Shaping an antibody against a Flavobacterium DUF4296 protein

The target is a DUF4296 domain-containing protein from Flavobacterium. The site of interest is a mostly helical surface with adjoining loops, where charged side chains surround small hydrophobic patches. All structures and binding effects here are computed, not measured in a laboratory.

Target sequence: MKKALFVLAALMVLVSCKEDSTVKAPKKPIDRAVMIAIYYDLALLEASKYQMLSKTEYQKTTPKAFIFKKYKIDSVQFAQNNQFYAASIEDYKAMFQEVEKRLQTRSNQMDTLIKRKQEALKKKAKHKRNDKTESKAEALAQ

The starting antibody Fv, numbered sequentially along VH and VL separately: VH: QVQLVQSGAEVKKPGASVKVSCKAFGYTFRSAYIHWVRQAPGQGLEWVGWIHPKYGVTRYAQKFQGRVTMTRDTSISTAYMELSRLRSDDTAVYYCARLPPTGHWALDSWGQGTMVTVSS VL: DIQMTQSPSSVSASVGDRVTIACQASQYIDYYLNWYQQRPGKAPQLLIYKADTLESGVPSRFSGSGSGTDFTLTINSLQPEDFATYYCQQSYSSPYTFGGGTKLEIK

Folding the sequences together gives this model.
């Protein structure tokens, strides 16, 4: 009983400290749709950076610096907006579910493009063989 | 049953101010943005701005910046829009509408509208 | 600001017809496009959000499509209650601008 009450009281204090989220409004708001676009671009660029580093490619900028330049924002603005949106767990989860949907859509589009490129290469190789045979026949006739 | 109930029609002279109220029912008032949209007679819809009731943060369309003030009183679940230095082309029906941050990100519930007539 | 262009500005149709209404954004807005119906003398009502998702209670004869900058609202088998004005709205970037509206009239 005493230990259970003490643990509950400690949890209430921890919750109060974490819920001291009188989350201040961002000084320069970023629209929700734009925040989702930023989260998506950050996720996509981090994946690309990992691929580039494994090929020993030269890197001078961080993904955040590149994205912040693209959206004309700074790290303080981004942090304030991220904190604002994160204050509601349900809203924040919904935003990242949209990011996941976009990443899946891109993955599906990339799979389709790979299939089309492979089919085009097969057609190109087939035409190249046909042109070579036809050109050879034309040369022999002359 | 989300419901937004607005204050009654207003007739104003040029140069005056008007304050329209929007009382919310059927949801947690602090949890969703309130947008204001106006419609001049026979015209389309024009976005005025929004307020986040929890934080009191606002954003206004540039053409209203400096003339519009959006406020709220969370104790009575009511949002307000005040438009100052009224002109005859401010004559319109002013709507409040709810934009929840989850799921929709669209104006899913609208007030009945408040007609504001500005005439000499 | 993102300009929203609706076409046509009005359309005359009969009960049972299929009608399409176009909405074009001046900039990329992904799928952050909403459609509203406004009957005469009434407040607008949400029909479709995120380009293609029907609001609860909206009949399945309504559908939306598109992404990026080009969007379409389709009404299949028009009913008498569908004669109203329709507005698109982008919710990508403030100000959250509306299209000019499309008035659907009975023929």

In the starting model, target D31 forms a salt bridge with VH R59 and hydrogen bonds with VL S94 and Y96. Light-chain tyrosines cover target A33 and V34, while VL K50 and D30 pair with target E98 and R102, respectively. Each step modifies the best design so far, called the template.

Step 1 makes VL Y92L and Y96W in CDR-L3. Applied to this binder, the pair is predicted to be highly detrimental to binding, so it is dropped. VL Y92 rests on target A33 and V34, and VL Y96 hydrogen-bonds to target D31. Leucine gives up a flat ring and tryptophan a hydroxyl. Either could matter, but the variant cannot be placed reliably on the target.

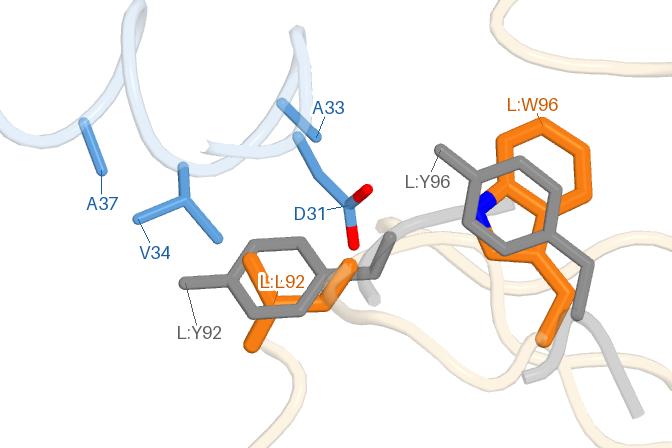
VL Y92L and Y96W, with old side chains in gray, new ones in orange, and target D31, A33, V34 and A37 in blue. Dashes in these pictures mark polar contacts in a single prediction; a bond that most other predictions lack is treated as absent in the text.

Step 2 combines VH A106G with VL Y92W. Introduced into the binder, they improve predicted affinity, and the variant becomes the template. The tryptophan keeps the contacts with target A33 and V34 and also reaches A37, suggesting that a broader ring suits these small nonpolar residues. Elsewhere, VH H52 gains a hydrogen bond to target D91, while VL S94 loses one to target D31. VH position 106 makes no lasting contact, though glycine could contribute by altering CDR-H3.

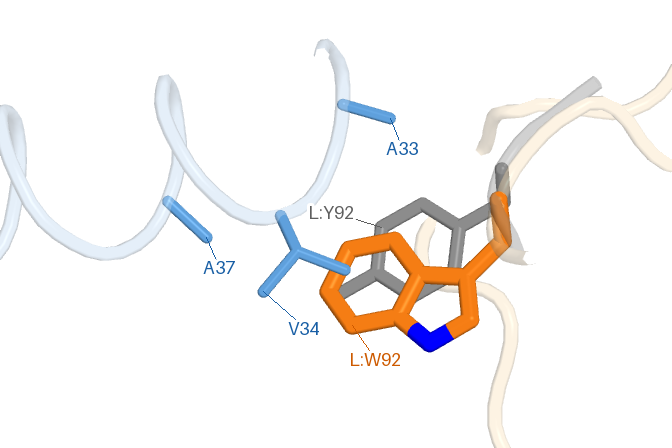
VL Y92W beside target A33, V34 and A37.

Step 3 brings VH H52V, Y55F and R59E together with VL Y31P. Following these substitutions, the complex shows severely impaired predicted binding, and the template stands. No dependable structure emerges, but the old side chains all make polar contacts: VH H52 with target D91, VH Y55 with the target backbone at A87 and S88, VH R59 with target D31, and VL Y31 with target E98. The replacements cannot reproduce these, and the glutamate may repel D31.

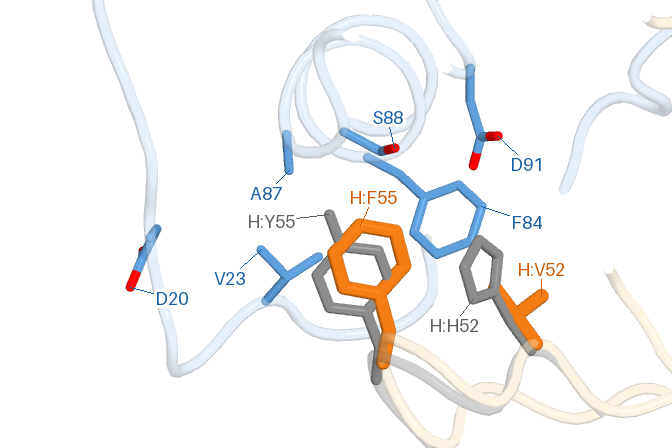
VH Y55F and H52V, overlaid on the template's pose near target V23, A87, S88 and D91.

Step 4 tries VH H52D and V57A in CDR-H2. This variant is predicted to bind less tightly than the template and is set aside. Aspartate turns the hydrogen bond with target D91 into a meeting of negative charges. Alanine still touches target F84 but, unlike valine, falls short of A25. New hydrogen bonds elsewhere, to target D31, R32 and S88, apparently do not compensate.

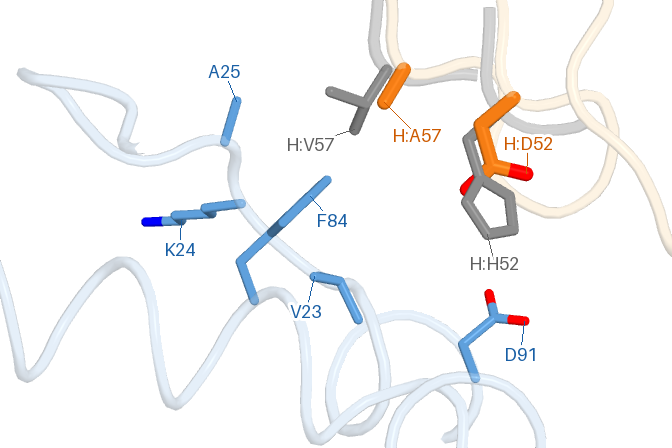
VH V57A and H52D with target A25, F84 and D91.

In step 5, when VH V57Y and VL D30R enter the template, predicted binding is greatly weakened, and neither is kept. VL D30 forms a salt bridge with target R102, so arginine would set positive against positive. Tyrosine may also crowd the spot where valine meets target A25 and F84. The variant's placement is too uncertain to confirm either idea.

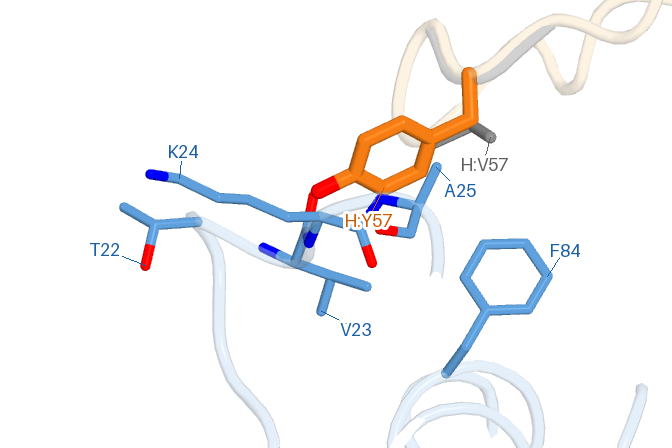
VH V57Y, overlaid on the template's pose near target V23, A25 and F84.

Step 6 is VL Y32F in CDR-L1. On its own, it is predicted to benefit binding, and it joins the template. Both rings lie against target A33. The tyrosine hydrogen-bonds to target E98 and R102 in the starting model, but no longer does so going into this step. Removing a hydroxyl with no partner may make the ring easier to bury, although the contacts themselves show no difference.

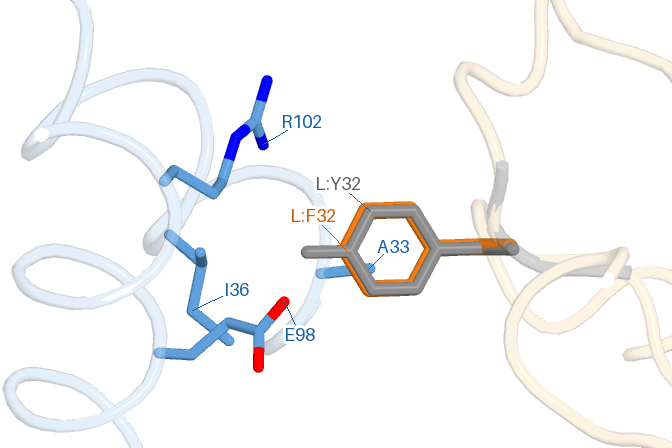
VL Y32F among target A33, I36, E98 and R102.

Step 7 makes VL D30T, Y31Q, F32Y and K50I. Together they give a badly compromised predicted affinity, leaving the template as it is. The set removes the charges that pair with target R102 and E98, replaces a tyrosine touching both, and restores the hydroxyl beside target A33. Lost salt bridges are a plausible cause, but there is no trustworthy model of this complex.

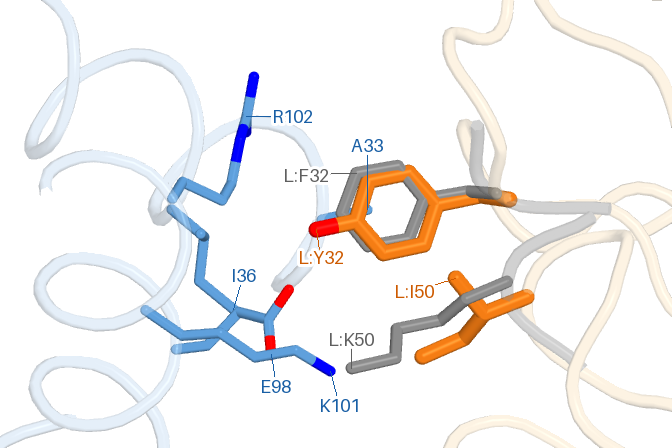
VL F32Y and K50I with target A33, E98, K101 and R102.

Step 8 places VH P101V and T102W in CDR-H3. After this change, the complex shows much poorer predicted binding, and the pair is discarded. The original residues only graze the area of target E90, D91 and A94. In the variant the antibody shifts, with valine meeting target F96 and tryptophan meeting F96 and V99. The extra bulk may not fit the original arrangement, or the loop may depend on proline's stiffness.

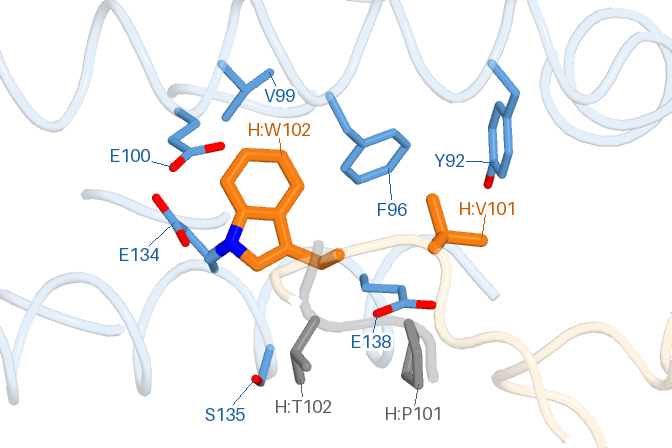
VH T102W and P101V near target F96 and V99, with the template overlaid on the variant's pose.

Step 9 takes VL Y31Q and F32Y alone. The variant is expected to bind less tightly than the template, which stays. VL Y31 hydrogen-bonds to target E98 and leans on R102, whereas glutamine holds neither. Position 32 touches target A33 with either ring. The drop is milder than in step 7, suggesting that losing VL D30, K50 or both adds to the cost there.

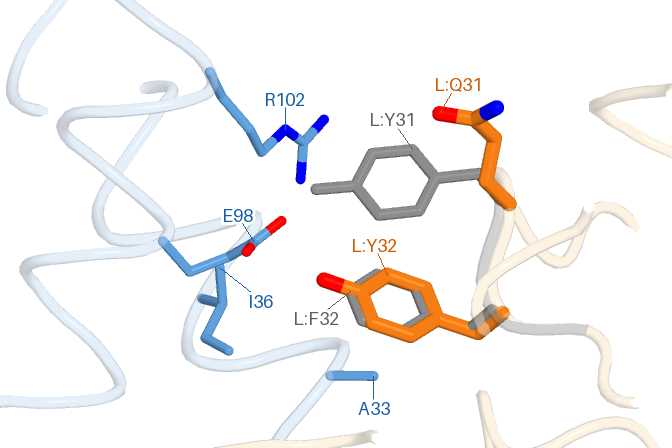
VL F32Y and Y31Q with target A33, I36, E98 and R102.

In step 10, when VH L99Y and VL S93I are introduced, predicted binding is improved, and both carry forward. The leucine hardly reaches target R32, but tyrosine settles against it. The serine only brushes target D31, while isoleucine finds a hydrophobic partner in V34. VH W105 also gains contact with target A94 and M95, and VH P101 with target E90. Fuller packing probably explains the gain, though neither substitution can claim it alone.

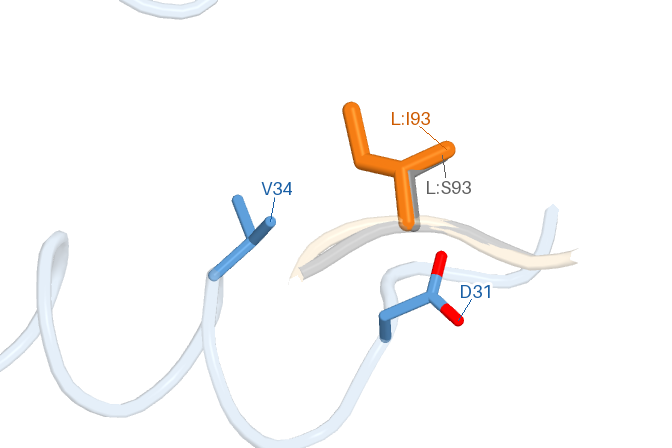
VL S93I beside target D31 and V34.

Step 11 is VH R30T in CDR-H1. Applied to this binder, it is predicted to be about neutral for binding, so the template is unchanged. Neither side chain steadily touches the target, which likely explains the tolerance. VH Y55 loses its hydrogen bond to the backbone of target S88 at little apparent cost.

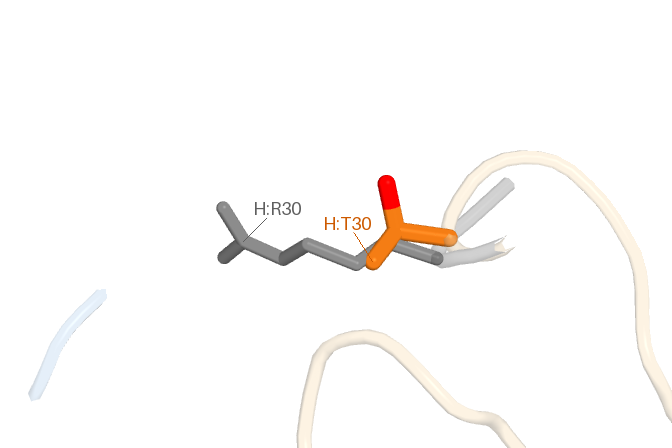
VH R30T, with no target residue near enough to draw.

Step 12 pairs VH P101F with VL P95R. Introduced into the binder, they compromise predicted affinity and are not retained. Phenylalanine keeps the contact with target E90, adds D91, and forms a backbone hydrogen bond with R32. Despite further gains nearby, VH H52, Y99 and W105 lose their respective contacts with target D91, R32 and A94. VL position 95 stays off the target. These mixed changes do not explain the result, but removing two prolines may unsettle the loops.

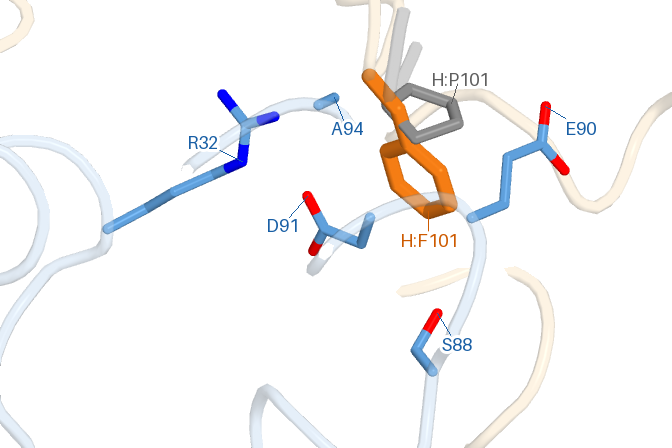
VH P101F with target R32, E90, D91 and A94.

Step 13 makes VL D30S, I93S, S94T and Y96L. Following these substitutions, predicted binding is sharply impaired, and the template holds. The variant has no reliable bound structure, so the old contacts are the only guide. The serines would give up the salt bridge to target R102 and the packing on V34, while the other two changes alter residues that hydrogen-bond to target D31.

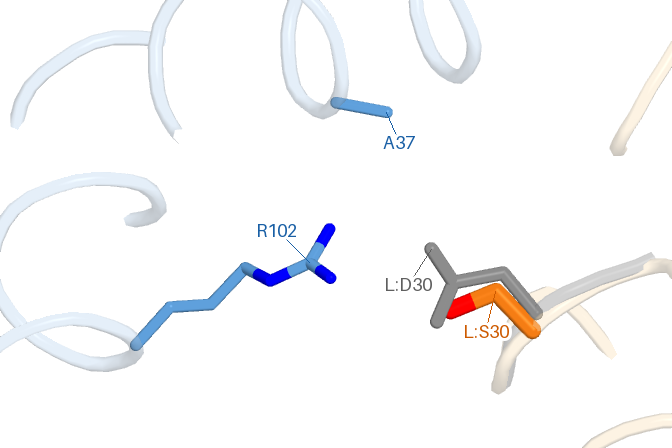
VL D30S, overlaid on the template's pose near target A37 and R102.

Step 14 combines VH R30T, H52N, G103S and H104T. This variant is predicted to bind more tightly than the template and replaces it. None of the new residues makes a steady contact, and the hydrogen bond from VH position 52 to target D91 disappears. Instead, VH Y33 hydrogen-bonds to target R32 and VH T102 settles on target E90 and D91, as VH Y99 and P101 release R32 and E90. The benefit seems indirect, perhaps from reshaped loops, and cannot be assigned to one substitution.

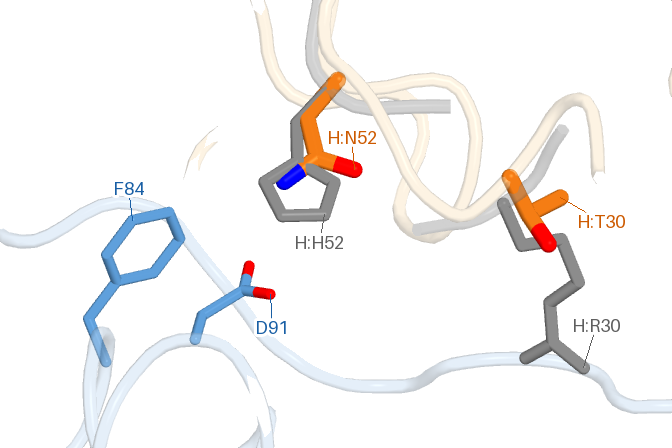
VH H52N and R30T with target F84 and D91.

In step 15, when VL F32Y and W92Y are put into the template, predicted binding is greatly weakened, and both are rejected. The restored tyrosines still cover target A33 and V34, but VL position 32 loses target I36 and position 92 loses target A37. VL K50 also stops packing against target E98. This agrees with steps 2 and 6 in suggesting that broad, nonpolar coverage suits the patch.

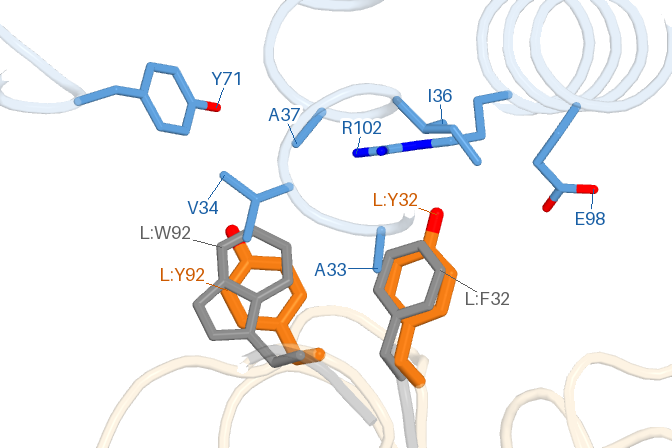
VL W92Y and F32Y with target A33, V34, I36, A37 and E98.

The best design overall comes from step 14, with predicted binding far better than at the start. It carries VH R30T, H52N, L99Y, G103S, H104T and A106G, plus VL Y32F, Y92W and S93I.

Its sequence: VH: QVQLVQSGAEVKKPGASVKVSCKAFGYTFTSAYIHWVRQAPGQGLEWVGWINPKYGVTRYAQKFQGRVTMTRDTSISTAYMELSRLRSDDTAVYYCARYPPTSTWGLDSWGQGTMVTVSS VL: DIQMTQSPSSVSASVGDRVTIACQASQYIDYFLNWYQQRPGKAPQLLIYKADTLESGVPSRFSGSGSGTDFTLTINSLQPEDFATYYCQQSWISPYTFGGGTKLEIK

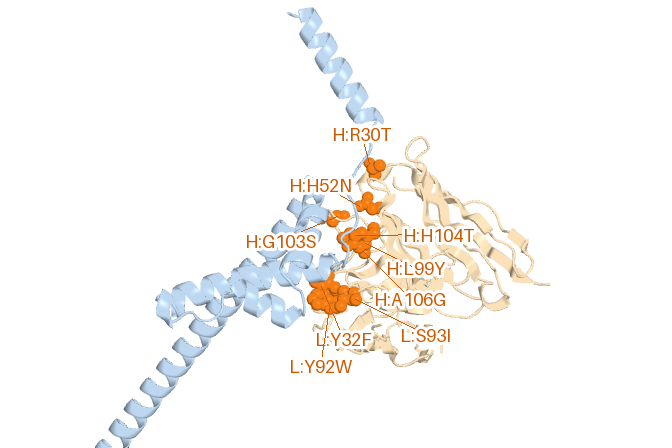
The whole final complex, with the target in pale blue, the binder in pale orange, and side chains that differ from the start as orange spheres.

Against this target, the predictions favor hydrophobic cover over A33, V34, I36 and A37, supplied by VL F32, W92 and I93. Of these, only the phenylalanine is tested alone. Around that patch they favor matched polar partners: acidic VL D30 for target R102, basic VL K50 and hydrogen-bonding VL Y31 for target E98, and VH R59 with VL S94 and Y96 for target D31. On the heavy chain, aromatic W105 spans target R32, I36, A94, M95 and E98, Y55 hydrogen-bonds to target A87 and S88, and mid-sized V57 fits target A25 and F84.

The predictions disfavor variants that put like charges opposite target D31, D91 or R102, strip away those polar partners, or replace compact VH P101 and T102 with bulkier residues, although each warning comes from combined substitutions. There appears to be more freedom at VH positions 30, 103, 104 and 106, which make no steady contact with the target.